The site on this nuclease from Eubacteriales poses a problem of mixed chemistry. Acidic and basic side chains lie among aromatic rings, mostly on loops, so a binder faces both signs of charge and nonpolar surface at once.

Target sequence: MEIKDNYTRRAIVVNVVDGDTVDVDIDLGYYMIARHRVRLLRVNSPEKFGETRQAGFAAKEFTTNELLGKEVFLVSKKTDSFKRWLGEIYYNKDGELRNISDELLKSGNAIEYMV

Starting binder, a helical miniprotein of 86 residues: SMSYEEAMEVLLLMAEKFPEMDELIEQVKKGELPLLEFAKALYQFLKNDIKFLENEEIPPKQEIARQKRKLKWVKEIIELLEKMQQ

Modelled complex:
């Protein structure tokens, strides 16, 4: 039998910073919980200042409505230079497993990061 | 022309993405840290973020350009705040 680490952890979204950035309480196992800032992979939401201010706050509201207070699954393999975890967040909605980065793209609340 | 209050709001919104700035954010909100010194700290964080992104195996060109625009804007705010002290 081979044991694999898929880098998936249960977490609760405790704060939404903006459309592509959230704070989570991550279940690390062994009765340990860690709070971390997560930067969502594959997306950039609009800035909440300057010409895109309204769109930026709309993206924040979208992510808030989808995630805040919910139990989610975080897949993260690395951090950036500011110790934000870089990852994918999966959650259940209406009996379907969804990925918040995909939902941001579909709704027009973010653009693809790598372009 | 940007007011002091507008400058504070923009700088705070830029800074909130960086968890390492959370203490400085609270200090500036309480009036315990001058806004000019906060802006200089944010400038350095943005510079470091750009350096990190440029050193990625596949540098994300659009994000680097976005962060450079923020860096330029913070530089302009620093200059504005310095003039307000004269």
């Amino acid at each position: 039998m081979e044991i694999k680490d898929n880098y998936t952890r249960r977490a609760i979204v405790v704060n939404v910073v903006d459309g592509d950035t959230v704070d989570v309480d991550i279940d690390l196992g062994y009765y340990m919980i860690a709070r971390h800032r997560v930067r969502l992979l594959r997306v950039n939401s609009p800035e909440k200042f300057g010409e895109t201010r309204q769109a930026g706050f709309a993206a924040k509201e979208f992510t808030t409505n989808e995630l805040l207070g919910k139990e989610v699954f975080l897949v993260s393999k690395k951090t950036d230079s500011f110790k934000r975890w870089l990852g994918e967040i999966y959650y259940n909605k209406d009996g379907e497993l969804r990925n918040i980065s995909d939902e941001l793209l579909k709704s027009g609340n973010a653009i693809e990061y790598m372009v | 022309s940007m007011s002091y209050e507008e400058a504070m709001e923009v700088l705070l919104l830029m800074a909130e993405k960086f968890p390492e700035m959370d203490e400085l954010i609270e200090q500036v909100k309480k009036g315990e840290l001058p806004l000019l010194e906060f802006a200089k700290a944010l400038y350095q964080f943005l510079k470091n973020d750009i350096k990190f992104l440029e050193n990625e195996e596949i540098p994300p060109k659009q994000e680097i350009a976005r962060q450079k625009r923020k860096l330029k804007w913070v530089k302009e705010i620093i200059e504005l705040l310095e003039k307000m002290q004269q």

All complexes described here are computer models, and every binding outcome is predicted from them rather than measured.

Each variant is compared with the reference, the best design so far, which is initially the starting binder. Replacements carry forward only when a variant becomes the reference.

## Variant 1

With K17->L, D22->E and K70->N, predicted affinity is far lower. In the reference, binder K17 forms salt bridges with target D18 and D20, D22 with target R37, and K70 with target E47. Removing both lysine charges is plausibly costly, but the variant has no reliable placement to examine.

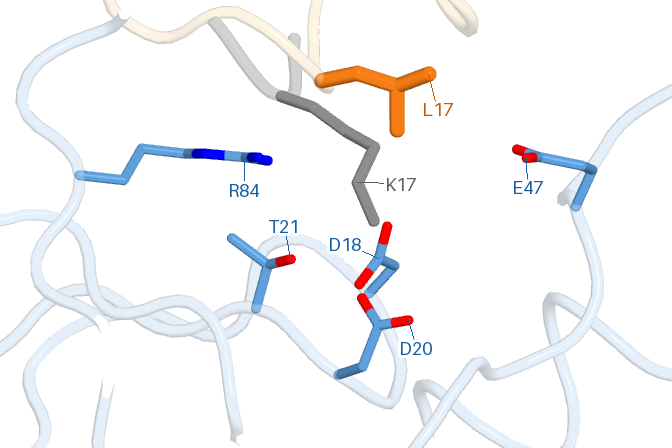
K17->L overlaid on the reference pose, with the old side chain gray, the new one orange, and target D18, D20, T21, E47 and R84 blue. Dashes in these pictures mark polar contacts in a single prediction; the description keeps to bonds found in a majority of the models.

## Variant 2

E20->M and D49->N lower predicted affinity sharply. Binder D49 originally rests against target F82, while E20 only grazes target F82 and K83. The variant cannot be positioned with confidence, and these modest contacts do not explain so large a loss.

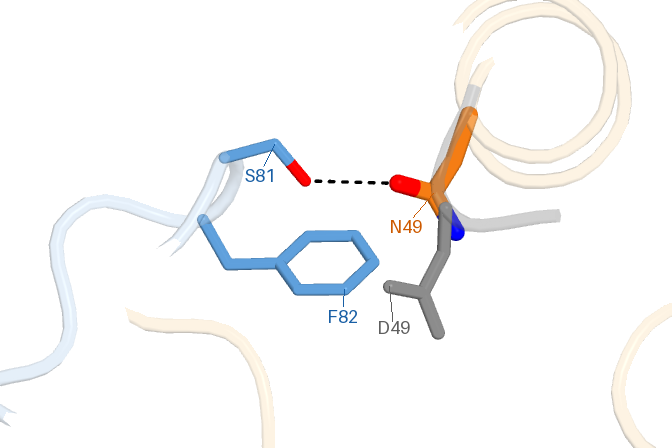
D49->N beside target S81 and F82.

## Variant 3

After L13->E, D22->E and R66->Y, predicted affinity is much lower, and the binding geometry is uncertain. Binder L13 normally lies against target K48 and F49, while R66 hydrogen-bonds to target N44 and S45 and pairs with target E47. Tyrosine cannot supply that charge, one possible cause among several.

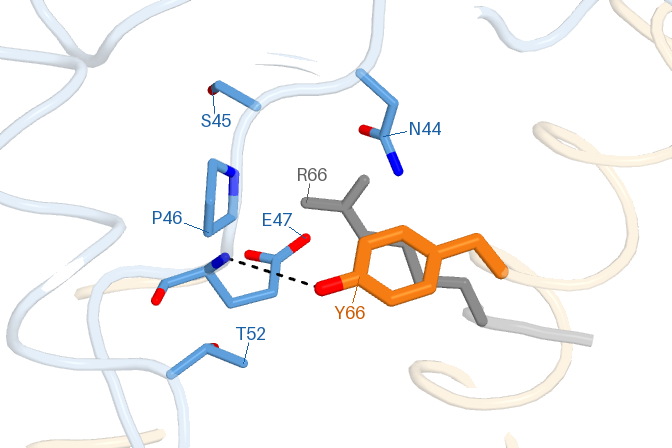
R66->Y with target N44, S45, P46, E47 and T52.

## Variant 4

F45->L, L53->F and Q62->M give lower predicted affinity. Binder L45 keeps the contact with target F82, F53 remains peripheral, and M62 reaches target M114. Elsewhere, binder R66 and K70 lose packing against target E47 and F49 respectively, which may outweigh the gain.

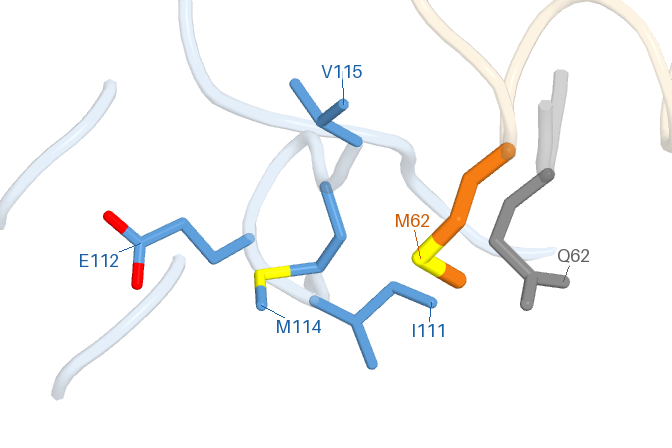
Q62->M near target I111, E112, M114 and V115.

## Variant 5

With L13->N, D49->F and K70->H, predicted affinity is higher, and this variant becomes the reference. Binder N13 preserves leucine's packing, and its amide adds a hydrogen bond to target K48. Binder position 49 switches from target F82 to target D80, where a neutral ring plausibly fits better than another acid. Binder H70 gives up the salt bridge to target E47, so that pair appears dispensable here. The individual contributions are unresolved.

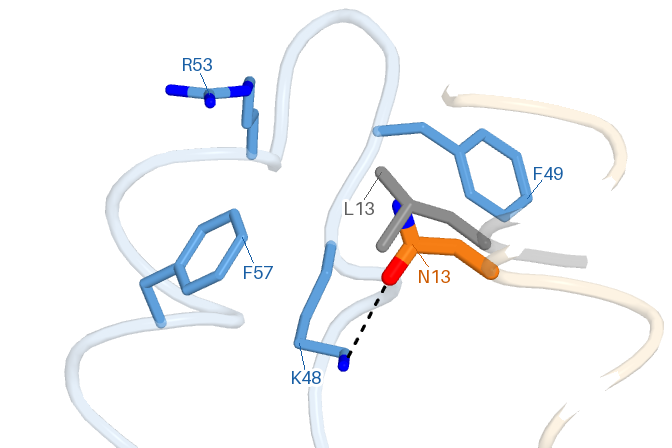
L13->N among target K48, F49, R53 and F57.

## Variant 6

D22->E and F52->Q leave predicted affinity far lower. Binder E22 keeps its charge but loses the salt bridge to target R37, suggesting that side-chain length matters. Binder Q52 merely brushes target S81 and F82, whereas phenylalanine lies against target D80.

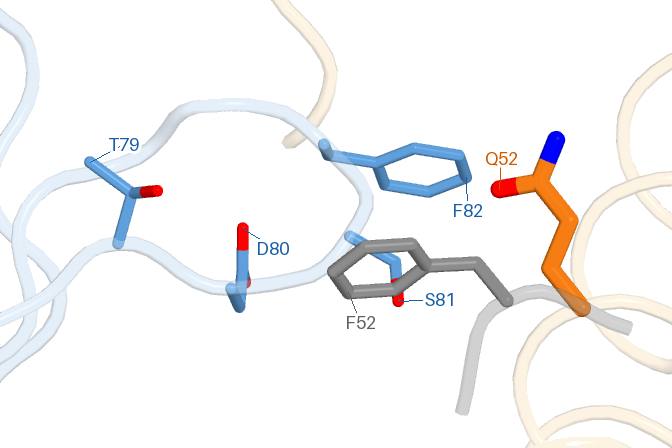
F52->Q beside target T79, D80, S81 and F82.

## Variant 7

E9->D and W73->Y raise predicted affinity, and both enter the reference. The smaller side chains keep the same partners: binder D9 pairs with target R53, and Y73 meets target F49. That target ring gains contact with binder H70 and loses it with N13. A better fit around the ring is possible, though the contacts give no clear explanation.

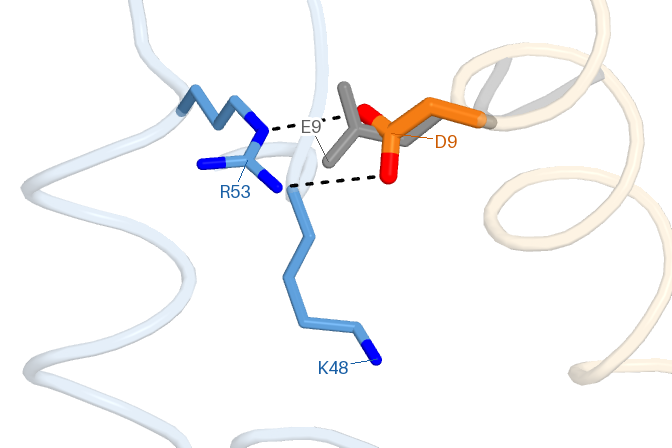
E9->D with target K48 and R53.

## Variant 8

For L24->K with Q67->N, predicted affinity is higher, making this the new reference. Neither position holds a persistent target contact before or after. Binder E63 gains a salt bridge to target R84, so the benefit may be indirect.

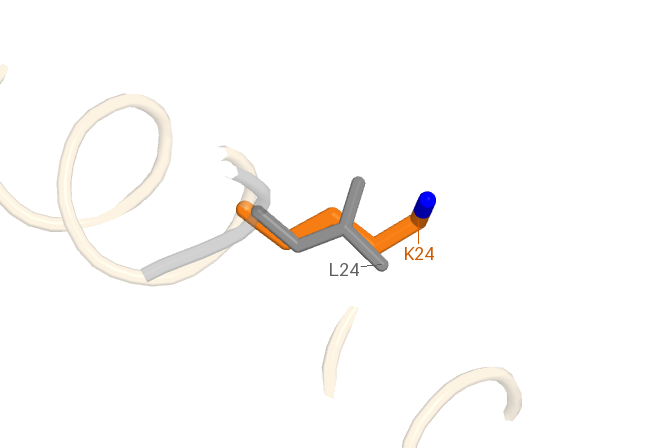
L24->K, with no target residue close enough to draw.

## Variant 9

E20->M, F52->R and E63->Q bring a large drop in predicted affinity. Binder M20 retains target F82 but loses target K83, and position 52 moves from target D80 to F82. Neutral Q63 forfeits the salt bridge to target R84 and hydrogen bonds to target Y113. Removing acids and adding a base near these basic target residues probably spoils the charge match.

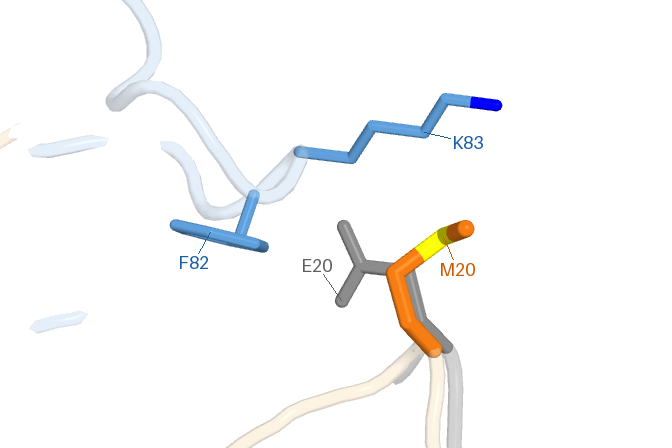
E20->M against target F82 and K83.

## Variant 10

Combining E56->A with Q62->E lowers predicted affinity. Alanine cannot maintain the salt bridge to target K78, while binder E62 preserves glutamine's contacts with target Y113 and M114. The lost ion pair is the likelier cause, although the new charge may also contribute.

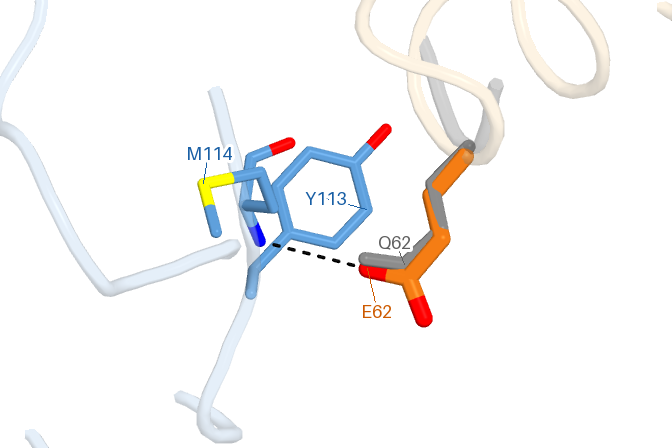
Q62->E alongside target Y113 and M114.

## Variant 11

With V10->L and E16->Q, predicted affinity is lower. Binder L10 touches target F49 as valine does. Binder Q16 keeps its contacts with target V17 and R37 but loses the salt bridge to target K48, suggesting that glutamate's charge matters beyond its shape.

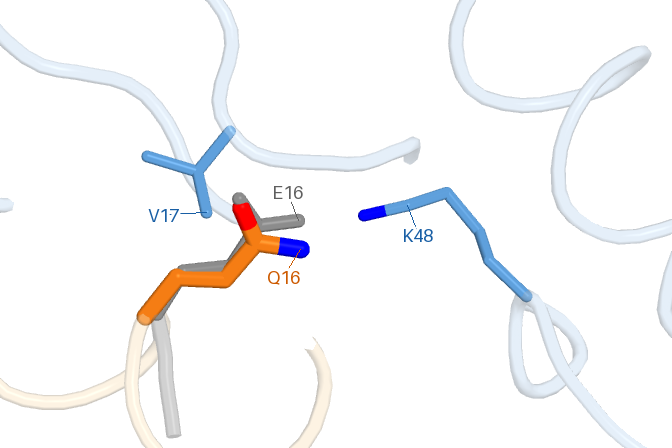
E16->Q with target V17 and K48.

## Variant 12

D22->Q and P60->V send predicted affinity far lower. Binder Q22 loses the pairing with target R37, while position 60 stays marginal. The binder shifts, and new salt bridges from its E63 and R66 to target R39 and D20 apparently fail to compensate.

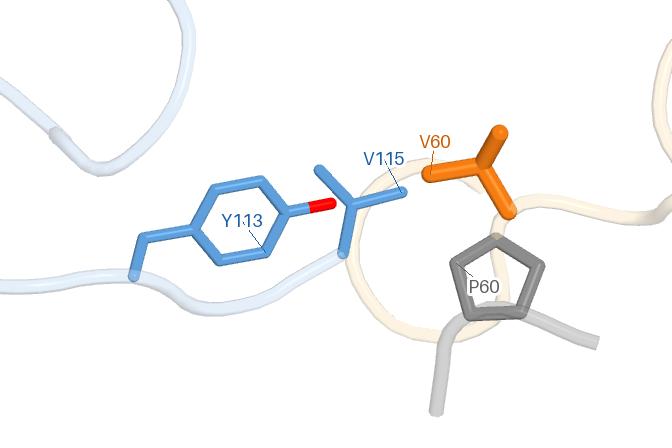
P60->V near target Y113 and V115.

## Variant 13

E20->F together with Q62->R yields much lower predicted affinity. In the reference, binder E20 lies against target F82 and K83, and Q62 hydrogen-bonds to target Y113 and M114. Added bulk or a more positive charge could interfere, but no dependable model of the complex emerges.

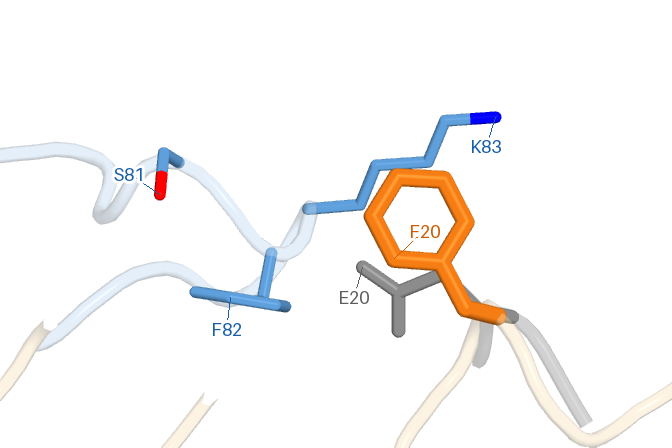
E20->F beside target S81, F82 and K83.

## Variant 14

Under P19->T, F52->E and H70->N, predicted affinity falls steeply. Binder P19 nestles against target R37, K83 and R84, whereas threonine retains only R37. Binder E52 leaves target D80 for F82, perhaps through repulsion between acids. A new hydrogen bond from binder N70 to target E47 does not rescue the combination.

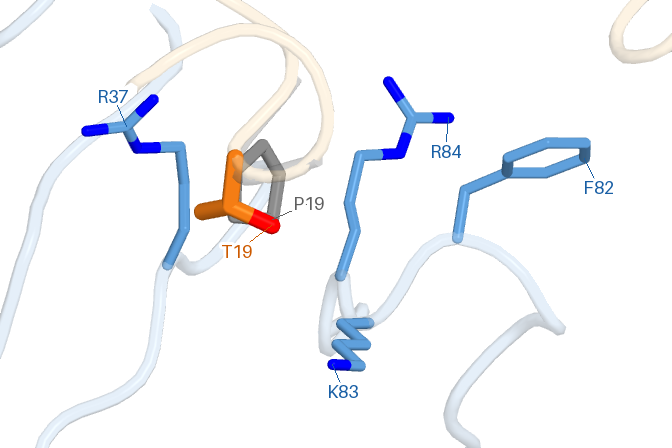
P19->T among target R37, F82, K83 and R84.

## Variant 15

F45->R and E63->D result in lower predicted affinity. Binder R45 makes fuller contact with target F82. Binder D63 still hydrogen-bonds to target Y113 but loses the salt bridge to target R84, plausibly because aspartate is too short.

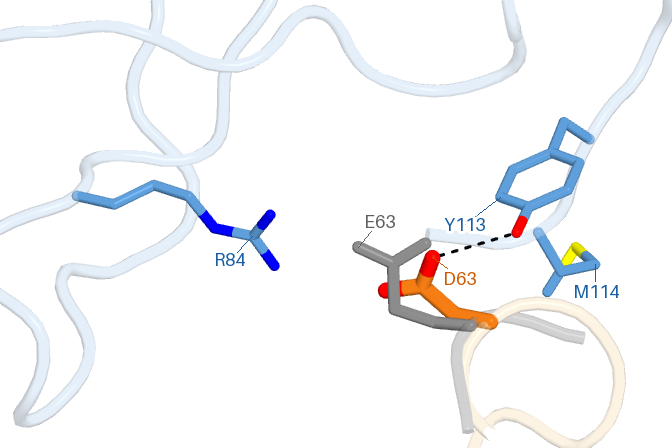
E63->D with target R84, Y113 and M114.

## Variant 16

With F49->D and K61->E, predicted affinity is far lower. Binder position 49 returns from target D80 to F82, and binder F52 and E56 lose target D80 and K78 respectively. Position 61 has no lasting contact in either form, so suspicion falls on the restored acid, without proof.

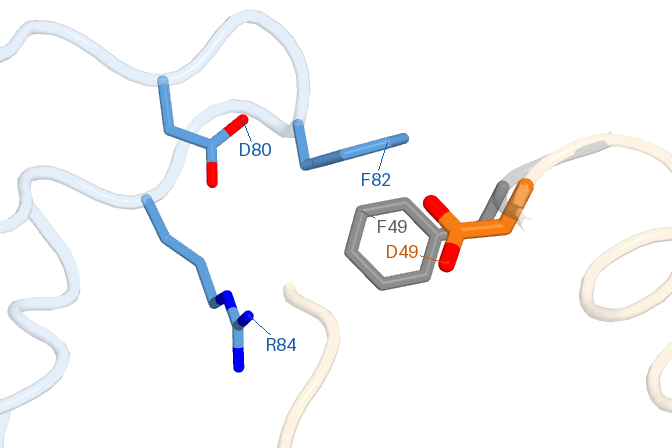
Binder F49->D near target D80, F82 and R84.

## Variant 17

V10->G, E20->Y and H70->N greatly reduce predicted affinity. Glycine surrenders most of valine's contact with target F49, and binder N70 trades packing on target E47 and F49 for a hydrogen bond to E47. Binder Y20 keeps target F82 and K83 but lacks the charge. Both lost packing and lost charge may matter.

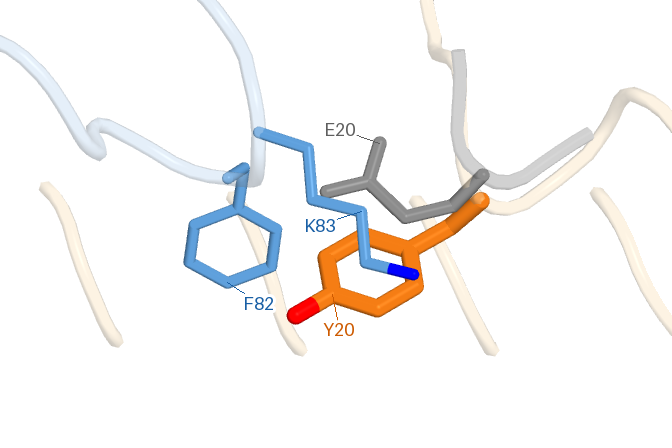
E20->Y against target F82 and K83.

## Variant 18

After D22->G and F52->Y, predicted affinity is much lower. Glycine removes the salt bridge to target R37 and may loosen the binder's helix. Binder Y52 leaves target D80 for S81 and F82, hydrogen-bonding to the S81 backbone, and binder F49 also loses target D80. Either replacement could be responsible.

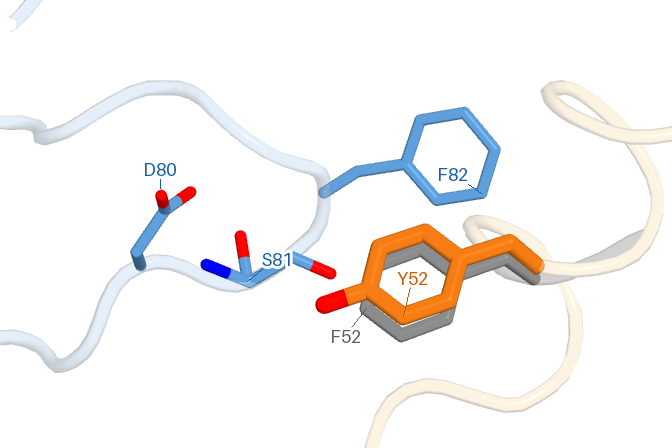
F52->Y beside target D80, S81 and F82.

## The resulting design

Variant 8 is the best overall, with far higher predicted affinity than the start. It carries E9->D, L13->N, L24->K, D49->F, Q67->N, K70->H and W73->Y.

Final sequence: SMSYEEAMDVLLNMAEKFPEMDEKIEQVKKGELPLLEFAKALYQFLKNFIKFLENEEIPPKQEIARNKRHLKYVKEIIELLEKMQQ

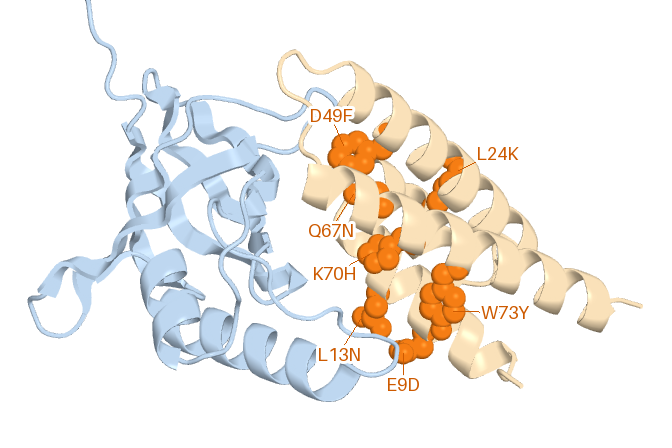
The final complex, with the target pale blue, the binder pale orange and side chains that differ from the start as orange spheres.

The predictions favor binder acids matched to the target's bases: D9 to R53, E16 to K48, E20 beside K83, D22 to R37, E56 to K78 and E63 to R84. Length appears to count, with aspartate preferred at 22 and glutamate at 63. Binder K17 and R66 answer the target's acids, D18 and D20 for the former and E47 for the latter.

They also favor binder V10, M14, H70 and Y73 around target F49, phenylalanines at binder 49 and 52 against target D80, and proline at 19. Binder amides at 13 and 62 supply hydrogen bonds, the first to target K48 and the second to target Y113 and M114.

The changes most consistently disfavored are replacements of binder E20, D22 or F52, all of which accompany far lower predicted affinity. An acid at binder 49 also seems best avoided. Because every variant combines replacements, these preferences for single positions remain inferences.